# Mutating a minibinder against a HEPN domain protein

The target was a HEPN domain-containing protein from Methanomicrobiales, and the sequence used may represent one domain of it. The site comprised several helices and adjoining loops. This account rests on computed structures and predicted binding effects; nothing was measured.

Target sequence: MSFQWSHYIGIARFLLRNIDDINEEAAYRSAISRAYYAAFCHAKYYAKDNSGFIPENTADDHLILREHFRTSGKSDIVRSLQRLREWRNSSDYNDPSYKANEQIARQAIRQAETVINKLN

Starting minibinder, 94 residues: DKPFFLTLQFGNRILTLNVRPSGKPSDDPVPSEDKEEVEKQREARERIREILRRNPELREVLRRGRLSPEERRELYRRNPETFREVERVLKELQ

Predicted starting complex, target first:
Amino acid sequence: MSFQWSHYIGIARFLLRNIDDINEEAAYRSAISRAYYAAFCHAKYYAKDNSGFIPENTADDHLILREHFRTSGKSDIVRSLQRLREWRNSSDYNDPSYKANEQIARQAIRQAETVINKLN
Amino acid sequence: DKPFFLTLQFGNRILTLNVRPSGKPSDDPVPSEDKEEVEKQREARERIREILRRNPELREVLRRGRLSPEERRELYRRNPETFREVERVLKELQ
């Protein structure tokens, strides 16, 4: 069975369905993180394979990938990736004013699926 | 401080180069399994940045941090040798 980045969406959904054994906020933050990386990595390899995107393979890739799609006229992809990254950054990098909740986690999953489905 | 992107087109390929890279390591959740390709890509981008910095006109554009579509076309036309060098580096990645 080969790995696909979209498999992270399954993990995100699993966390939401099985919240009884883990902290709710940690589950929501993890689901948001998995959703973003599913979309980002799928989009990165799609761009490599279909439009000649050459990654830096550094943390700059998140920004460079969005610029690549912006230049290619895919503003909806840019918007989705940017929103997902903002949610992920708030949840993963200790923003104390941010509180993940079920609504945000579900929105992140939907946004990530939309990106993956559009880049098929 | 502010990112500046240089976009180059070679046939159907589009290179988007951040000319002020942060240098921060990747935080992606799954490491690339193709470490040799990752290293080649990094080396190629660094070589391209150096080629651009050694050209006085392009060095000024990089320092200014802004390039219109018309300026980009003029740079290609006036600097064919520099952009041939960039193209050779990109060809090595294929």
């Amino acid at each position: 069975m080969s790995f696909q980045w979209s498999h992270y969406i399954g993990i995100a959904r699993f966390l939401l369905r099985n919240i009884d054994d883990i902290n709710e906020e940690a589950a929501y933050r993890s689901a948001i993180s998995r959703a973003y990386y599913a979309a980002f990595c799928h989009a990165k390899y799609y761009a490599k394979d279909n439009s000649g995107f050459i990654p830096e393979n550094t943390a700059d890739d998140h920004l460079i990938l969005r610029e690549h799609f912006r230049t290619s006229g895919k503003s909806d992809i840019v918007r989705s990736l940017q929103r997902l990254r903002e949610w992920r950054n708030s949840s993963d990098y200790n923003d104390p004013s941010y509180k993940a909740n079920e609504q945000i986690a579900r929105q992140a999953i939907r946004q990530a699926e939309t990106v993956i489905n559009k880049l098929n | 401080d502010k990112p500046f992107f240089l976009t180059l087109q070679f046939g159907n390929r589009i290179l988007t180069l951040n000319v002020r890279p942060s240098g921060k390591p990747s935080d992606d959740p799954v490491p690339s399994e193709d470490k040799e390709e990752v290293e080649k890509q990094r080396e190629a981008r660094e070589r391209i940045r150096e080629i651009l910095r050694r050209n006085p006109e392009l060095r000024e554009v990089l320092r200014r941090g802004r390039l219109s579509p018309e300026e980009r076309r003029e740079l290609y036309r006036r600097n064919p040798e520099t952009f041939r060098e960039v193209e050779r580096v990109l060809k090595e990645l294929q």

Each step placed mutations in the parent, the best binder design up to that point.

## Step 1: F5W/S22D

The binder with F5W/S22D was predicted to bind less avidly than the parent. Binder Phe5, on the first strand, had rested against target Leu63, Ile64 and Glu67, while its loop residue Ser22 hydrogen-bonded to target Asp60. The variant could not be reliably positioned. Tryptophan may have been too bulky, or the new aspartate repelled by Asp60.

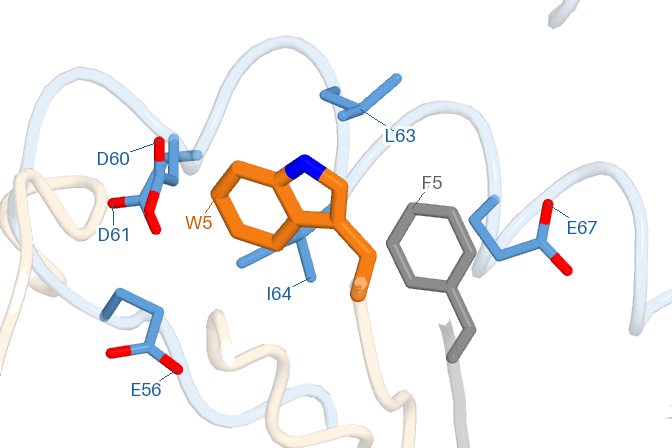
F5W overlaid on the parent's pose near target Leu63, Ile64 and Glu67, with the old side chain gray, the new one orange and target residues blue. Dashes in these pictures mark polar contacts in a single prediction; the text counts only contacts that most of the models share.

## Step 2: P29V/V38P

The P29V/V38P variant was modelled as a weaker binder than the parent. Binder Pro29 had lain against target Tyr37, and Val38 against target Asn57. No dependable binding geometry emerged. Removing proline could have loosened the loop, and introducing it could have strained the first helix.

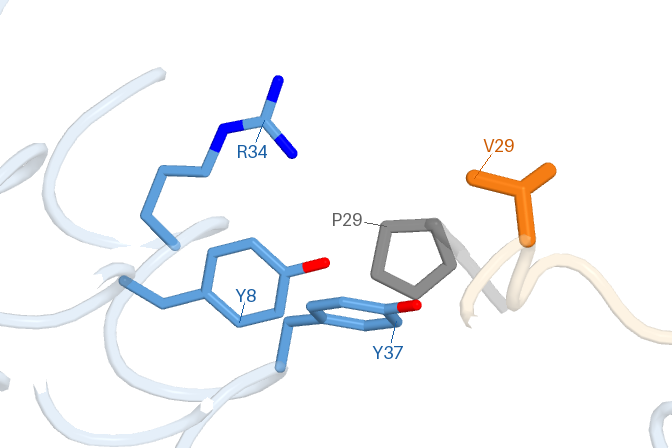
P29V beside target Tyr8, Arg34 and Tyr37.

## Step 3: F5H/T7K

Placed in the parent, F5H/T7K shifted predicted binding unfavorably, and the variant's placement was uncertain. Histidine was more polar than binder Phe5 and perhaps less suited to target Leu63 and Ile64. Lysine put a long, charged chain where binder Thr7 had met target Thr71.

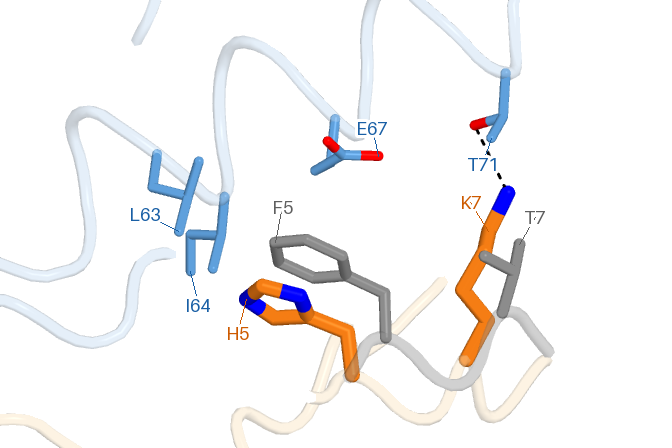
F5H/T7K with target Leu63, Ile64, Glu67 and Thr71.

## Step 4: R13I/L15T

With R13I/L15T applied, predicted binding was roughly maintained. On the binder's second strand, Arg13 had contacted target Gly52, whereas Ile13 only grazed Ser51 and Gly52. Binder Thr15 traded leucine's packing on target Ile54 for a hydrogen bond to the Gly52 backbone, possibly an even exchange. The starting design remained the parent.

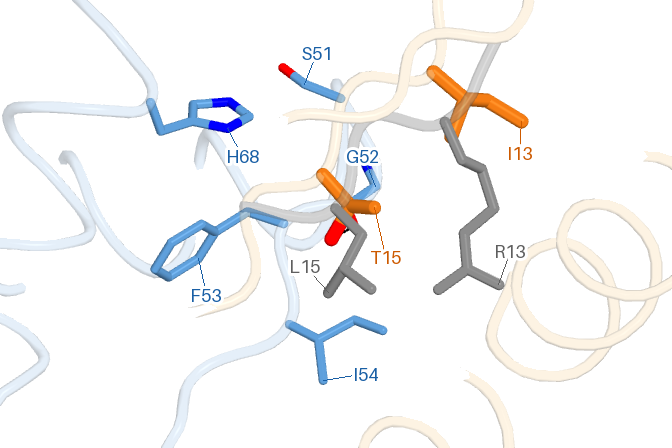
R13I/L15T near target Ser51, Gly52 and Ile54.

## Step 5: Q41N/R45N

The binder with Q41N/R45N was expected to bind more avidly than the parent. In its first helix, Asn41 kept glutamine's contact with target Ile54 and hydrogen bond to Asn57, and added packing on Pro55. Binder Asn45 retained a hydrogen bond to the target Pro55 backbone but gave up arginine's Ile54 contacts and Glu56 salt bridge. Shorter polar side chains may have fitted this target loop more snugly. Both mutations were carried forward.

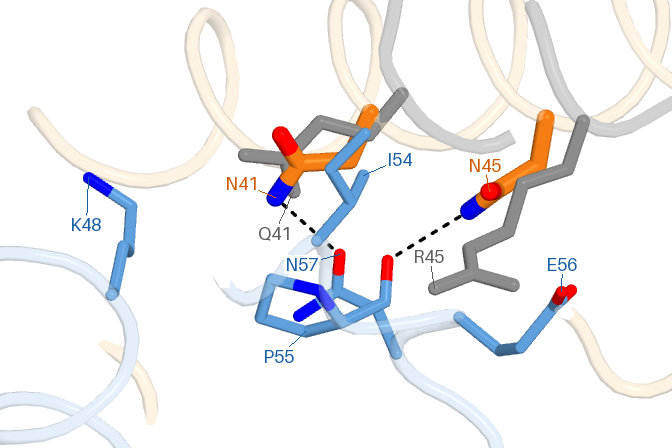
Q41N/R45N alongside target Ile54, Pro55, Glu56 and Asn57.

## Step 6: R13K/R49K

The R13K/R49K variant was computed to be a far weaker binder than the parent. Binder Arg13 had touched target Gly52, and Arg49, in the first helix, had formed a salt bridge with target Glu56. The variant had no trustworthy placement despite keeping both charges, so arginine's reach or hydrogen-bonding geometry may have mattered.

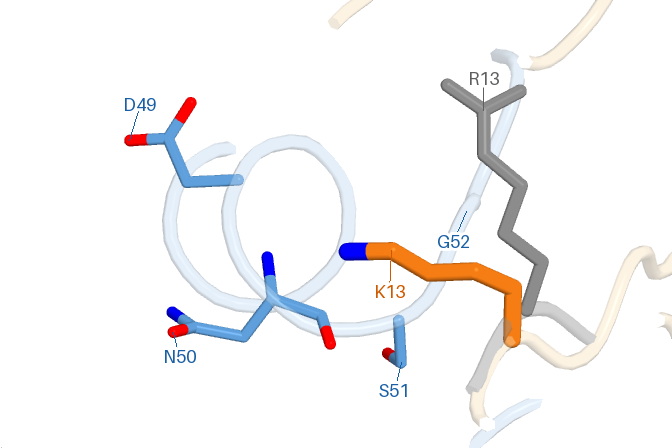
R13K near target Asp49, Asn50, Ser51 and Gly52.

## Step 7: R13L/L93M

Introducing R13L/L93M shifted predicted binding strongly for the better. Binder Leu13 settled against target Ser51 instead of Gly52, and Met93, in the fourth helix, preserved leucine's contact with target Ile54. Elsewhere, binder Asp27 gained a salt bridge to target Arg85 and a backbone hydrogen bond to Arg88, while binder Val30 gained a backbone hydrogen bond to target Tyr37. The pair may have seated the whole binder better, and both mutations were kept.

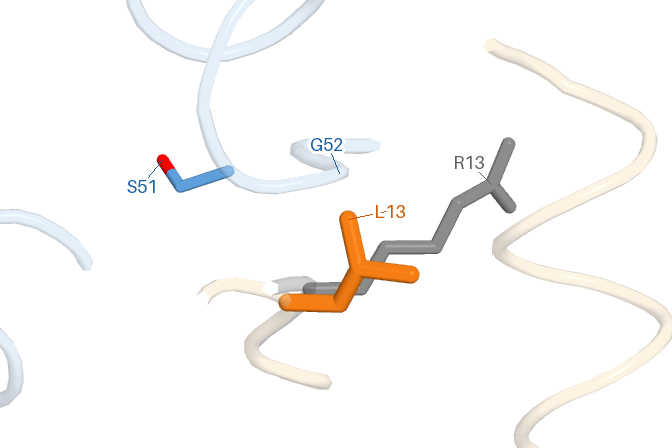
R13L beside target Ser51 and Gly52.

## Step 8: K2R/N45R

With K2R/N45R applied, predicted binding was greatly reduced. Binder position 2 had no persistent target contact either way. Arg45 recovered its salt bridge to target Glu56, and binder Asp28 gained one to target Lys44. However, binder Leu13 left target Ser51, and the backbone pairing of binder Ile14 slipped from Ser51 to Gly52. The longer side chain at 45 may have displaced the strand.

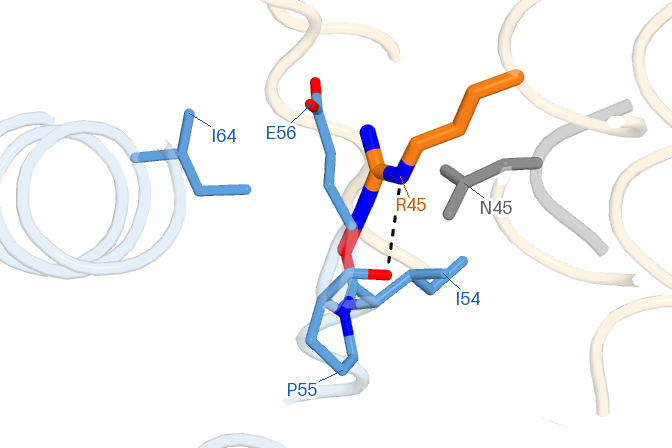
N45R with target Ile54, Pro55 and Glu56.

## Step 9: N18M/N41S

The binder with N18M/N41S was predicted to bind less avidly than the parent. On the second strand, Met18 spread over target Asp60, Leu63 and Ile64 but lacked asparagine's hydrogen bond to Asp60. Binder Ser41 kept target Pro55 but lost Ile54 and Asn57. The binder shifted, breaking its hydrogen bonds from Ser22 to target Asp60 and from Lys24 to target Ala59. A new salt bridge from binder Arg20 to Asp60 apparently did not compensate.

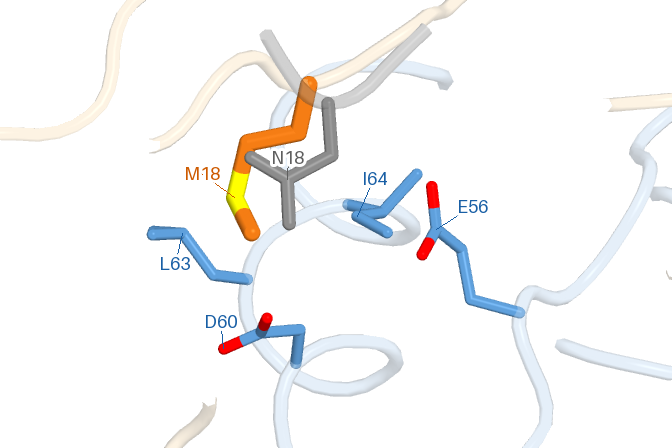
N18M near target Asp60, Leu63 and Ile64.

## Step 10: F5M/N41D

The F5M/N41D variant was modelled as neither stronger nor weaker than the parent. Binder Met5, also hydrophobic, covered the same target residues as phenylalanine. Asp41 preserved asparagine's contacts and added a salt bridge to target Lys48. That gain was perhaps offset as binder Val30 and Ser32 lost contact with target Tyr37 and Trp5, respectively. The parent was retained.

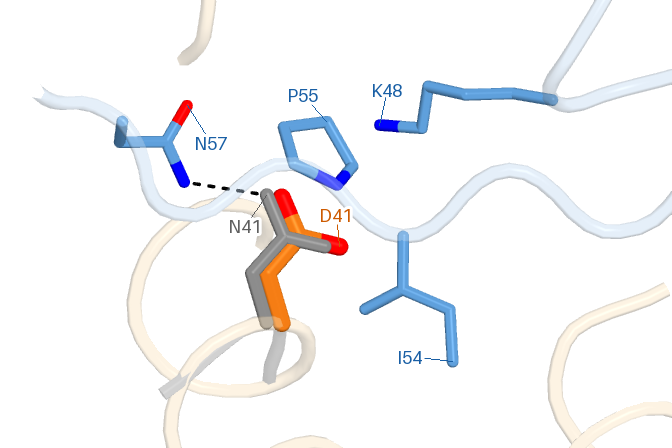
N41D among target Lys48, Ile54, Pro55 and Asn57.

## Step 11: L13R/L90M

In the parent, L13R/L90M moved predicted binding unfavorably. Binder Arg13 only brushed target Ser51, and Met90, in the fourth helix, only skimmed target Gly52 and Ile54. The leucines had packed against Ser51 and Ile54, so looser packing plausibly outweighed a new hydrogen bond from binder Glu33 to target Tyr45.

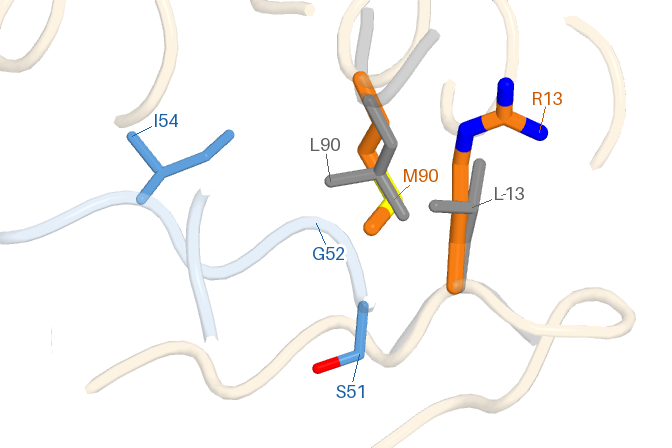
L13R/L90M near target Ser51, Gly52 and Ile54.

## Step 12: A44L/R66K

With A44L/R66K applied, expected binding fell sharply. Binder Leu44, in the first helix, contacted target Ile54 as alanine had, and loop position 66 still had no lasting contact. Binder Leu13, Ile14 and Asp27 lost their contacts with target Ser51, Thr71 and Arg85, respectively. Leucine's extra bulk may have wedged the partners apart.

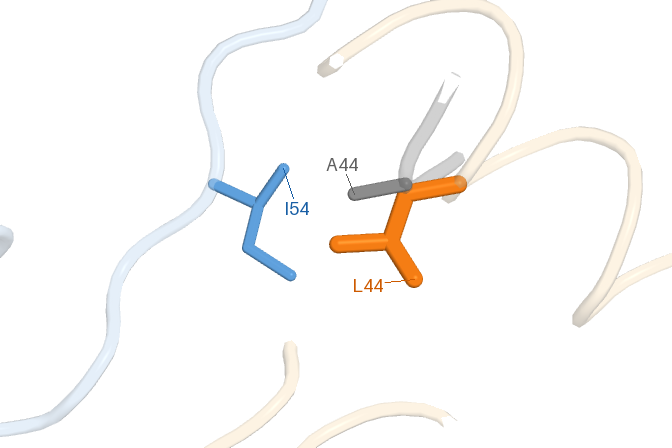
A44L beside target Ile54.

## Step 13: R49D/R66S

The binder with R49D/R66S was predicted to bind far less avidly than the parent, and its position could not be established. Aspartate replaced binder Arg49, the salt-bridge partner of target Glu56, probably turning attraction into repulsion. Binder Arg66 had made no regular contact, though serine could have affected the fold.

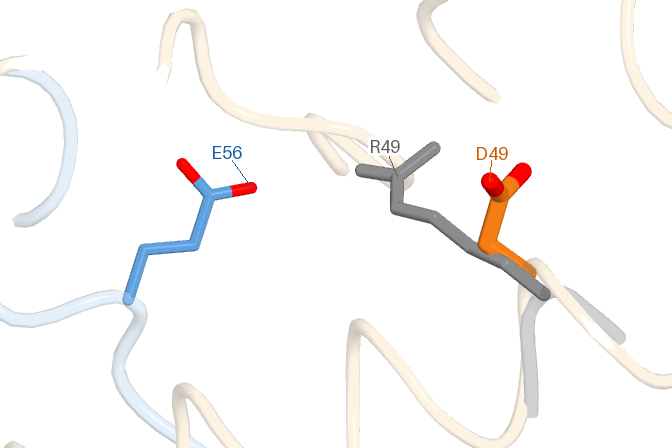
R49D overlaid on the parent's pose near target Glu56.

## Step 14: K24S/N45H

The K24S/N45H variant was computed to be a much weaker binder than the parent. Binder Lys24 had paired backbone to backbone with target Ala59, which Ser24 scarcely reached. His45 lay against target Ile54 and Glu56 without asparagine's hydrogen bond to Pro55. The binder moved, and its Ile14 again switched from target Ser51 to Gly52, suggesting that larger residues at 45 disturbed the strand pairing.

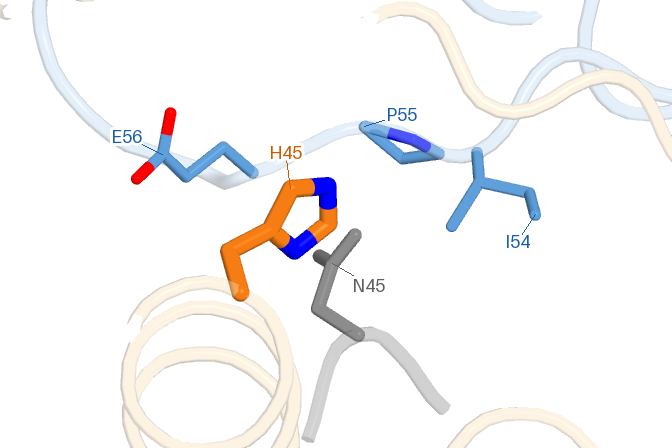
N45H with target Ile54, Pro55 and Glu56.

## Step 15: E37R/I48F

Placing E37R/I48F in the parent shifted predicted binding far downward. Binder Glu37, in the first helix, had hydrogen-bonded to target Tyr45 and formed a salt bridge with target Lys48. Arginine lost both and put positive charge near that lysine, a likely penalty. Binder Phe48 lost isoleucine's marginal contact with target Ile54, and binder Asp27 lost its bridge to target Arg85.

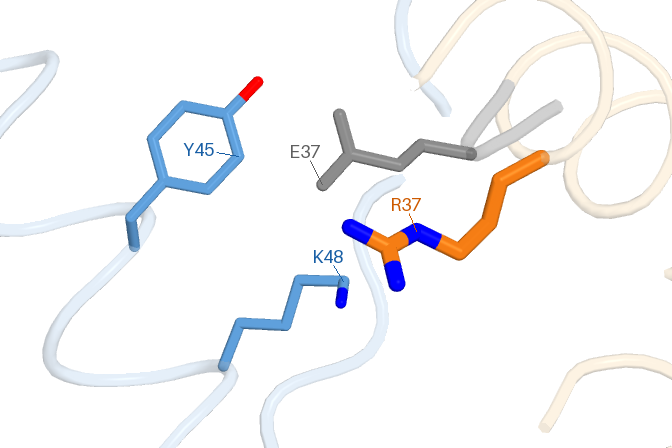
E37R near target Tyr45 and Lys48.

## Step 16: N18R/D28E

With N18R/D28E applied, predicted binding was about unchanged. Binder Arg18 replaced the hydrogen bond to target Asp60 with a salt bridge and stayed against Ile64. In the binder's loop, Glu28 left target Tyr37 and His62 for packing on Phe40 and a salt bridge to Lys44, but approached the like-charged Asp61. Gains and losses seemingly cancelled, and the parent was kept.

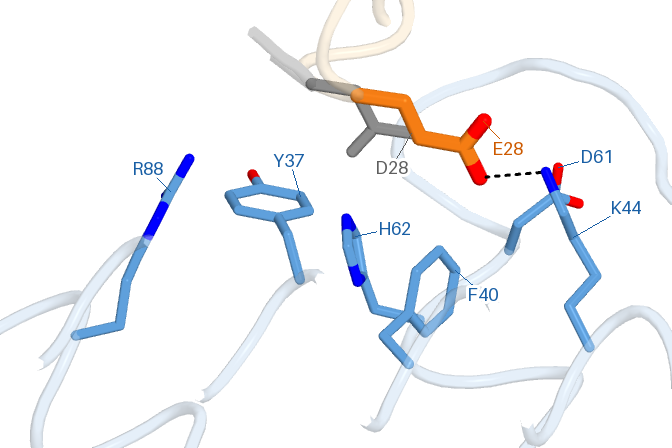
D28E among target Tyr37, Phe40, Lys44, Asp61 and His62.

## The final design

The best design, from step 7, carried R13L/Q41N/R45N/L93M. It had a confidently modelled interface and was predicted to bind far better than the start. Because the mutations arrived in pairs, their individual contributions remained unresolved.

Final sequence: DKPFFLTLQFGNLILTLNVRPSGKPSDDPVPSEDKEEVEKNREANERIREILRRNPELREVLRRGRLSPEERRELYRRNPETFREVERVLKEMQ

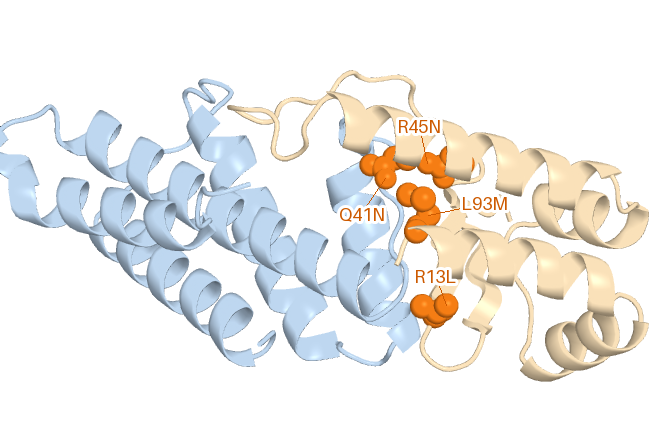
The final complex, with the target pale blue, the binder pale orange and side chains that differ from the start as orange spheres.

## What the predictions favored

Around the target loop from Ser51 to Asn57, the predictions favored binder Leu13, backbone pairing of Ile14 with Ser51, and compact polar residues at 41 (asparagine, or possibly aspartate) and 45 (asparagine). Binder Ala44, Leu90 and Met93 enclosed target Ile54, and phenylalanine or methionine at binder position 5 covered target Leu63 and Ile64.

They also favored complementary charge: binder Arg49 against target Glu56, Asp27 against target Arg85 and Arg88, and Glu33 and Glu37 against target Lys48. Target Asp60 was best met by hydrogen-bond donors at binder positions 18 and 22.

The changes to avoid, each inferred from paired mutations, were charge reversal at binder positions 37 or 49, added bulk at 44 or 45, and disruption of the contacts made by binder loop residues 22 to 30. An extra salt bridge brought no predicted gain when existing packing or backbone hydrogen bonds were lost with it.